Q: What surface does the nanobody cover on this target, a transcription regulator AsnC/Lrp ligand binding domain-containing protein?

The target is: MVTAIVFVNAETDRIPEVAQEIADLDGVTEVYSVTGAIDLVAMVRVRELDDLSAVVSDRLNKVGGIIETETHIAFRAFSKHDLEAAFSLGS

The starting nanobody is: QVQLVESGGGLVQAGGSLRLSCAASGFTVSDYTIAWFRRAPGKEREFVAAIRGSGGSTYYTDSVKGRFTISRDHAKNTVSLQMNSLRPEDTAVYYCARLKPFRFSRRPKAYDYWGQGTRVTVSA

A: The modelled site spans a helical stretch, including target S57, D58, N61 and K62, a loop at target I66, and strand residues from target I67 to I73. All structures and binding effects here are computed, not measured. Numbering runs sequentially along each chain and follows no antibody scheme.

Q: With the start as the incumbent, or best design so far, what does T58I/F102L do?

A: Predicted affinity falls. Binder T58 in CDR2 loses its hydroxyl, and F102 in CDR3 its aromatic ring. Neither this design nor the start is placed reliably on the target, so contacts cannot explain the drop.

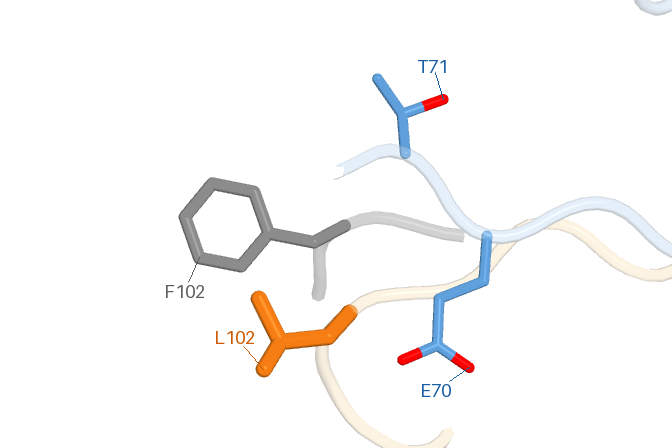
F102L is shown with target E70 and T71; in close-ups, old side chains are gray, new ones orange and target residues blue. Dashes in these pictures mark polar contacts in a single prediction; only those that persist from model to model count as bonds in the text.

Q: What about S57R/R106I?

A: This design is expected to be a weaker binder than the start. CDR2 gains a positive charge, while CDR3 trades one for a branched hydrophobic side chain. The binding geometry remains uncertain.

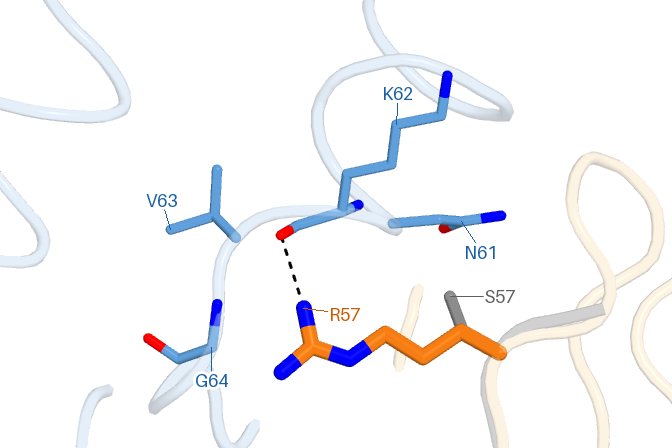
S57R is shown with target N61, K62, V63 and G64, the old binder overlaid on the new pose.

Q: And F102D/F104P?

A: It is predicted to bind more weakly. Two CDR3 aromatics give way to an acid and a backbone-restricting proline, but no dependable complex shows which matters.

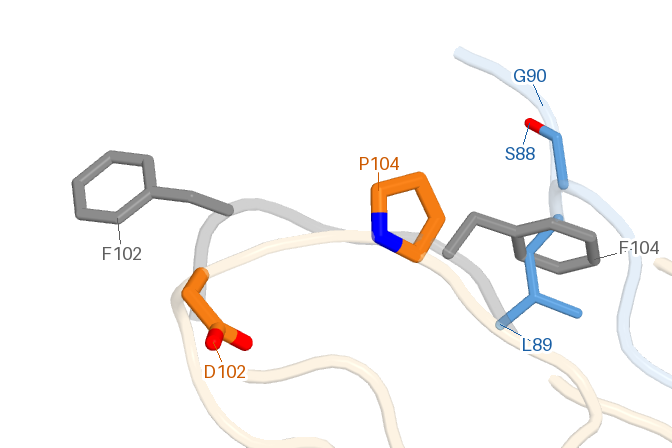
F102D/F104P appears with target S88, L89 and G90, the old binder overlaid on the new pose.

Q: How does T58S/F104L/R107Y fare?

A: Predicted affinity falls. Binder positions 58 and 104 shrink, and 107 in CDR3 exchanges its charge for an aromatic ring. The placement is too doubtful to supply a reason.

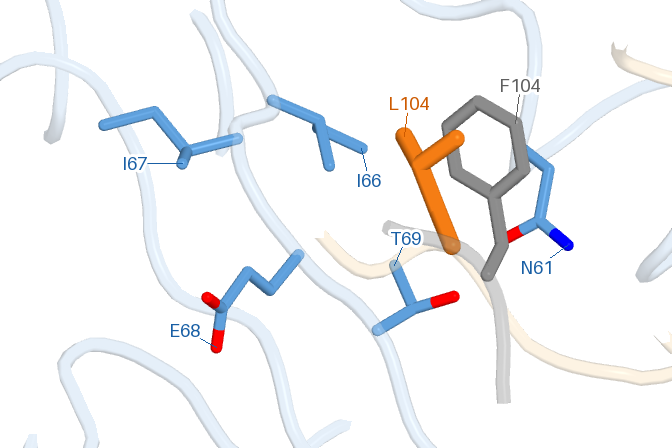
F104L is shown with target N61 and I66 through T69.

Q: What happens with R52S/F104Q/R106I?

A: A weaker binder is expected, so the start remains the incumbent. CDR2 and CDR3 each lose an arginine and position 104 turns polar, again without trustworthy contacts to interpret.

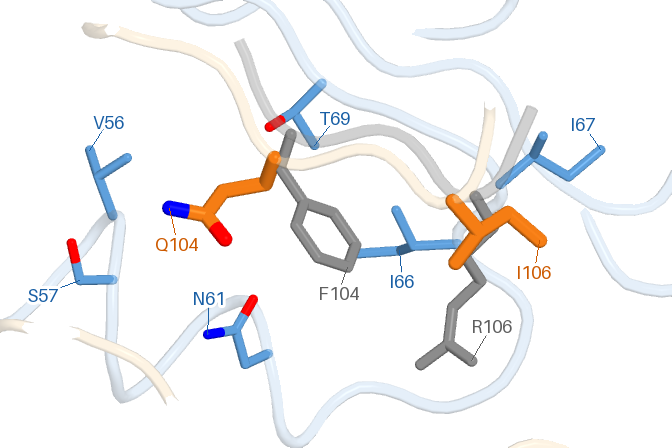
F104Q/R106I appears with target S57, N61, I66, I67 and T69.

Q: And R106I/A110R?

A: Predicted affinity rises, and this becomes the incumbent. Where the start has no reliable placement, this design has a defined one. Binder I106 rests against target I67, and their backbones share a hydrogen bond. Binder R110, also in CDR3, forms a salt bridge with target E68.

Hydrophobic meets hydrophobic and positive meets negative, which plausibly anchors the loop along the strand. Neither substitution earns the credit alone, however, and R106I also occurs in two designs with lower predicted affinity.

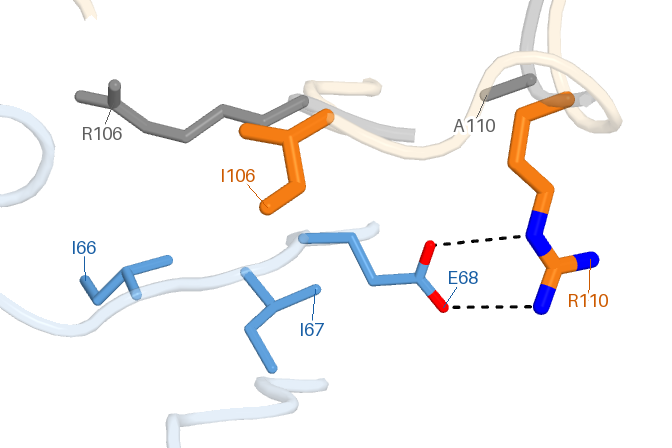
R106I/A110R is shown with target I66, I67 and E68.

Q: With that pair carried forward, what does S57D/F102L/R107K do?

A: Predicted affinity falls sharply, and the placement becomes uncertain. In the incumbent, binder S57 hydrogen-bonds to target D58 and the nearby backbone, F102 pairs its backbone with target T71, and R107 lies against target I67 and forms a salt bridge with target E68. An aspartate beside target D58 may be repelled, while lysine keeps arginine's charge with less reach.

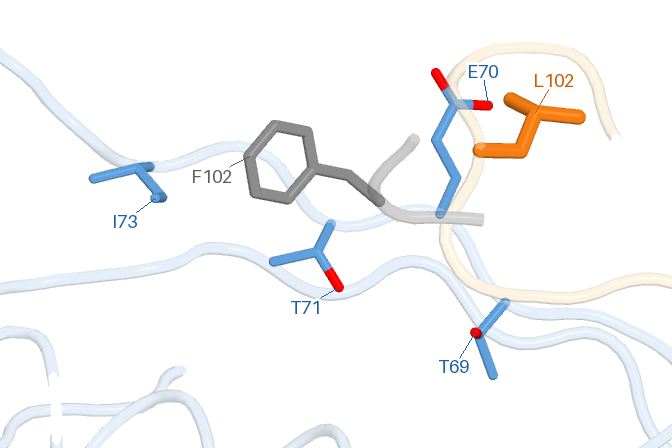
F102L, overlaid on the earlier design's pose, appears with target T69, E70, T71 and I73.

Q: What about F104R/I106V?

A: It is predicted to bind far more weakly, with no dependable orientation. Binder F104 and I106 make backbone hydrogen bonds with target T69 and I67 in the incumbent. The new residues could still make such bonds, so the added charge at 104 or the smaller hydrophobic surface at 106 may be responsible.

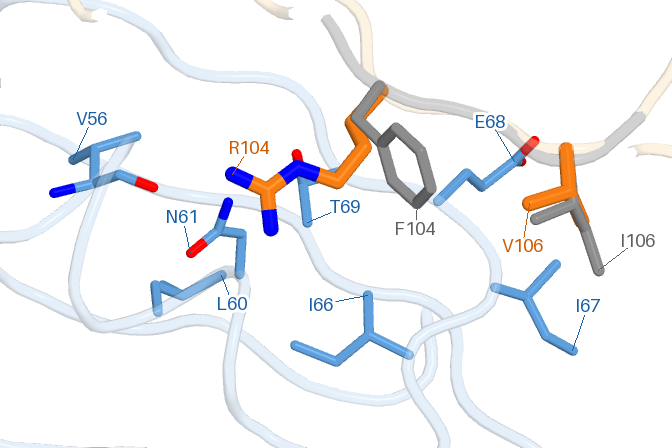
F104R/I106V, overlaid on the earlier design's pose, appears with target N61 and I66 through T69.

Q: How does R103K/F104L compare?

A: A much weaker binder is expected. The incumbent's R103 forms a salt bridge with target E70, next to the backbone bond between F104 and target T69. Neither can be confirmed in this poorly placed design. Charge and hydrophobicity are preserved, which suggests that side-chain shape matters too.

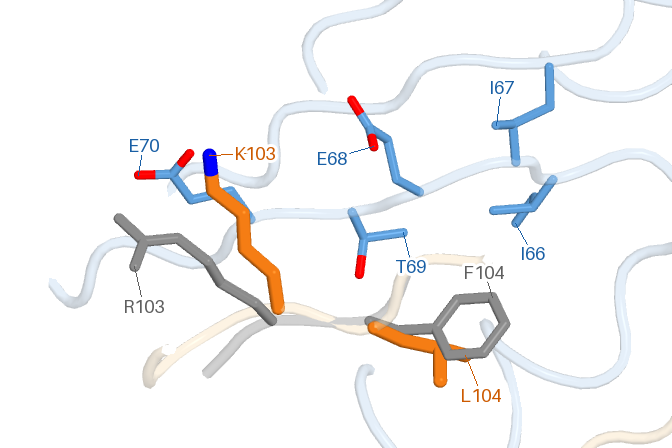
R103K/F104L, overlaid on the earlier design's pose, appears with target I66 through E70.

Q: And T58A/F102L/R110A?

A: Predicted affinity falls steeply, and the complex is no longer well defined. Binder T58 only grazes target N61 in the incumbent. Likelier causes are alanine's inability to keep R110's salt bridge with target E68, or the loss of F102's ring where the loop pairs with target T71.

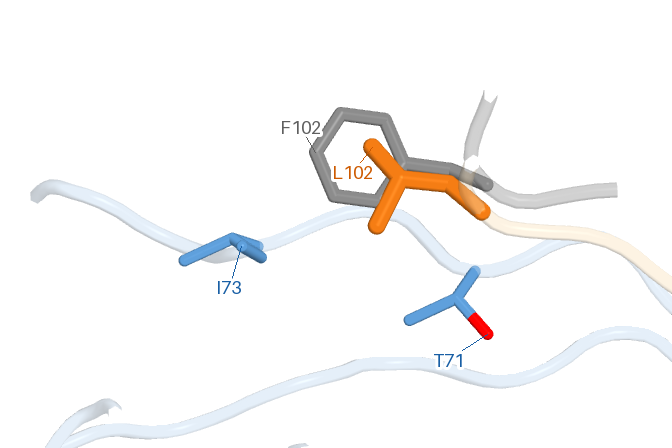
F102L is shown with target T71 and I73.

Q: What does R52L/T58Q/R110Y give?

A: This design is predicted to bind much more weakly and lacks a reliable placement. It alters binder R52, which leans on target S57, and T58, at the fringe of target N61. Tyrosine at 110 also offers no positive charge to target E68, a plausible cost that is not isolated here.

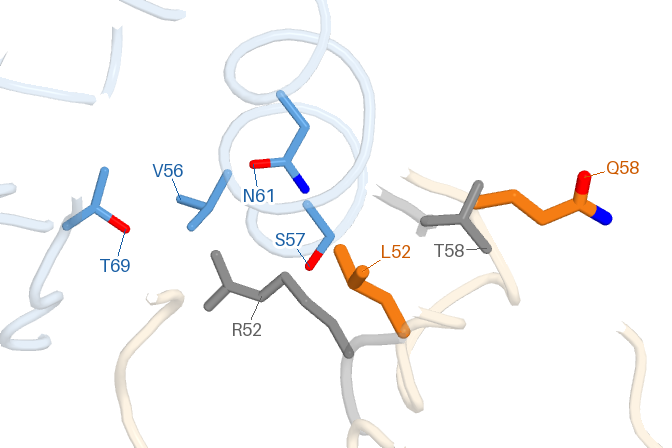
R52L/T58Q appears with target V56, S57, N61 and T69.

Q: What about S57D/Y59N/F104S?

A: Predicted affinity falls a long way, leaving the new contacts uncertain. An acid again replaces the serine that bonds to target D58. The binder also loses the ring of Y59, which rests on target N61, and that of F104, whose backbone pairs with target T69. Repulsion and lost packing could both contribute.

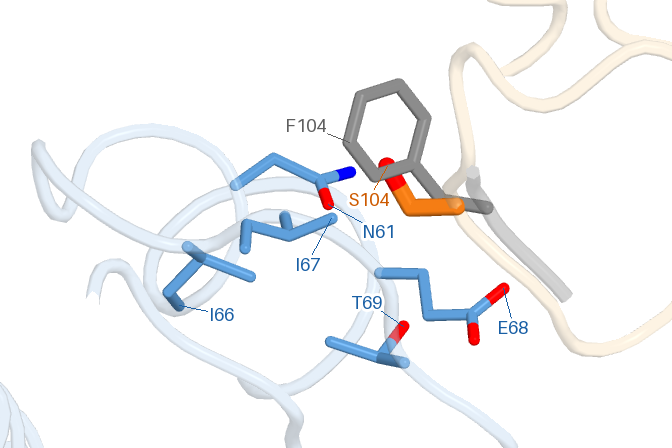
F104S is shown with target N61 and I66 through T69.

Q: How does T58E/S105G fare?

A: It is expected to be a far weaker binder, with no settled pose. Binder S105 hydrogen-bonds to target E68 in the incumbent; glycine removes the hydroxyl and may loosen CDR3. Glutamate at 58 replaces a glancing contact with target N61 and adds negative charge near an already acidic site.

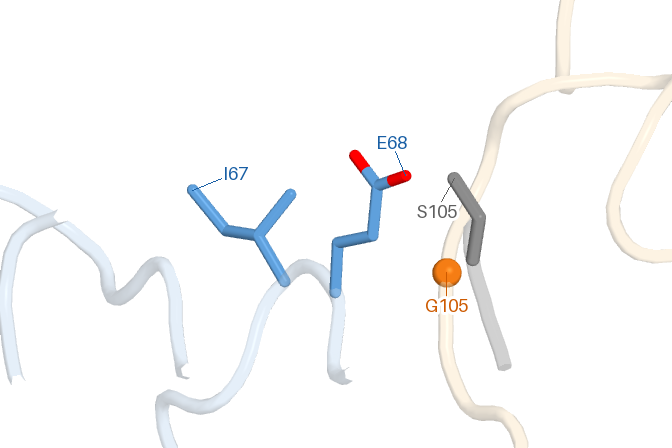
S105G is shown with target I67 and E68.

Q: And R52K/S105A/R110N?

A: Predicted affinity falls markedly, and the geometry becomes doubtful. Binder S105 and R110 both engage target E68 in the incumbent, and their replacements lack the hydroxyl and the charge, respectively. That may explain the loss, though R52K also changes a residue touching target S57.

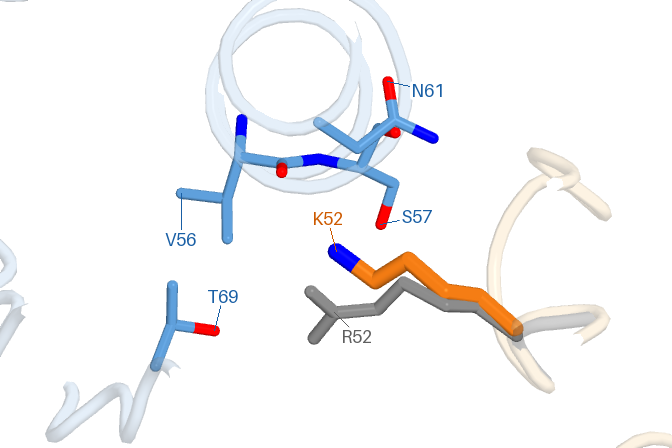
R52K, overlaid on the earlier design's pose, appears with target V56, S57, N61 and T69.

Q: What happens with S54D/F104H?

A: It is predicted to bind far more weakly and cannot be placed with confidence. The incumbent uses the backbones of S54, in CDR2, and F104 to bond with target S57 and T69, so those contacts do not directly explain the result. The added acid or the more polar ring might disturb how the loops sit.

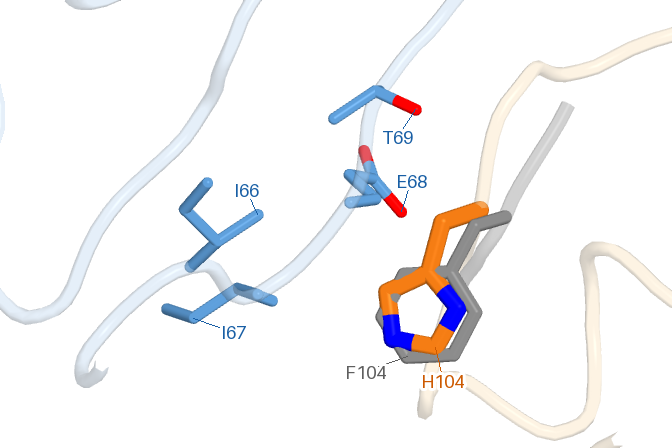
F104H, overlaid on the earlier design's pose, appears with target I66 through T69.

Q: What about R107N/R110N?

A: A much weaker binder is expected, and its orientation is unclear. Both arginines form salt bridges with target E68 in the incumbent. Asparagine is shorter and neutral, so the result fits a need for positive charge here, without separating the two positions.

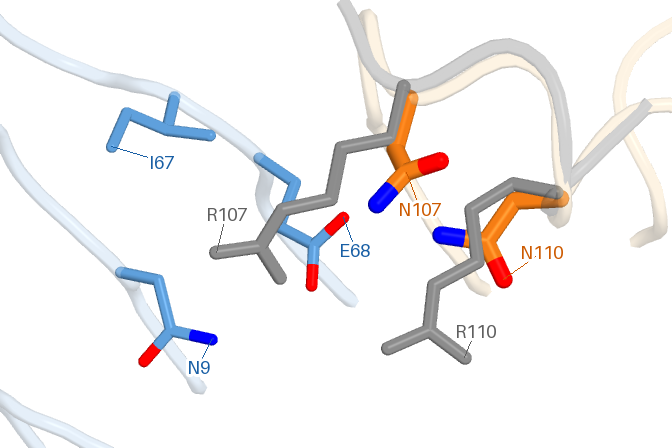
R107N/R110N, overlaid on the earlier design's pose, appears with target N9, I67 and E68.

Q: And R52S/G56D/K100R?

A: Predicted affinity rises sharply, making this the incumbent. Binder position 52 gives up its contact with target S57, while 56 in CDR2 and 100 in CDR3 have no persistent target contact before or after.

The gains appear elsewhere. Binder Y59 now hydrogen-bonds to the backbone of target S57 and lies against target K62, and F104 settles against target N61. Removing a bulky arginine may let the loops seat closer to the helix, but any of the three substitutions could contribute. R52S also occurs in an earlier design with lower predicted affinity, so it is no guarantee.

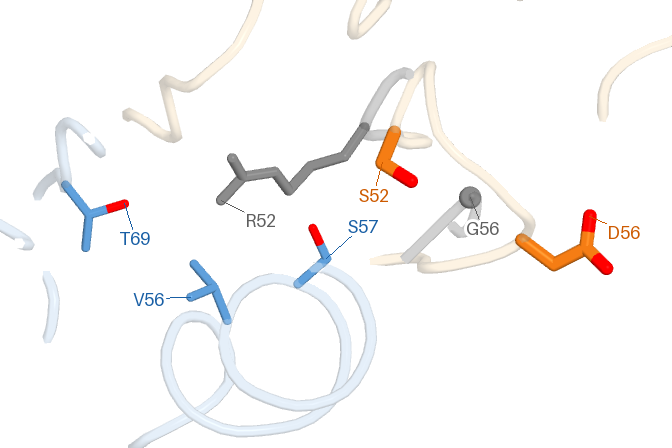
R52S/G56D is shown with target V56, S57 and T69.

Q: With those three carried forward, what does V29L/R110A do?

A: The design is predicted to bind much more weakly. Binder position 29, in CDR1, makes no lasting target contact with either side chain, whereas alanine at 110 loses both the packing and the salt bridge with target E68. Binder R103 also loses its salt bridge with target E70, and binder S57 its packing against target S57, although F104 gains a hydrogen bond from its backbone to target T69. Losing R110 is the likelier cause, but an indirect effect of V29L is not excluded.

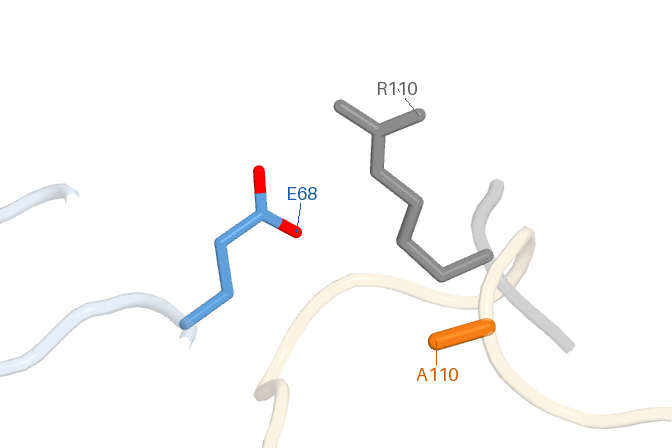
R110A is shown with target E68.

Q: Which design is best overall?

A: The one carrying R52S/G56D/K100R/R106I/A110R. It is predicted to bind far more tightly than the start, with a confidently modelled interface.

Its sequence is: QVQLVESGGGLVQAGGSLRLSCAASGFTVSDYTIAWFRRAPGKEREFVAAISGSGDSTYYTDSVKGRFTISRDHAKNTVSLQMNSLRPEDTAVYYCARLRPFRFSIRPKRYDYWGQGTRVTVSA

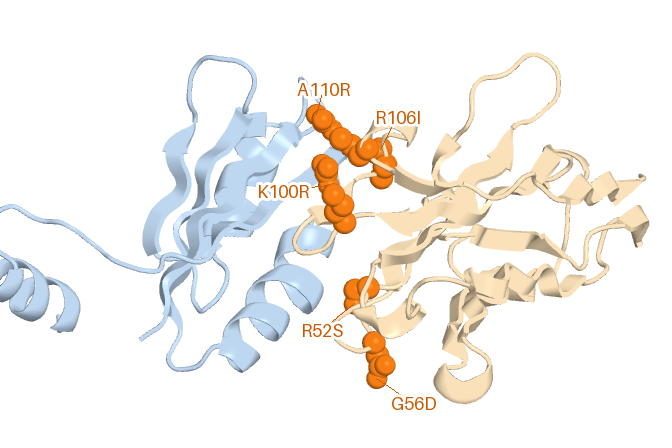
The whole final complex shows the target in pale blue, the binder in pale orange and the side chains that differ from the start as orange spheres.

Q: What does this target want from a binder?

A: The predictions favor a CDR3 that runs along the target strand, with binder F102, F104 and I106 making backbone hydrogen bonds to target T71, T69 and I67. Their hydrophobic side chains add packing: phenylalanine at 102 against target T71 and I73, phenylalanine at 104 against target N61 and I66, and isoleucine at 106 against target I67.

The strand's acids are best met by arginine at binder 103 for target E70, and by arginines at 107 and 110 plus serine at 105 for target E68. On the helix, the models favor a small hydroxyl at binder 57 for target D58, and tyrosine at 59 for target S57, N61 and K62. Binder S52, D56 and R100 are favored as a group, apparently for an indirect effect.

The predictions argue against neutralizing the arginines facing target E68, placing an acid at binder 57, or replacing the CDR3 phenylalanines. Every design combines substitutions, so these are inferred patterns, with no single position tested alone.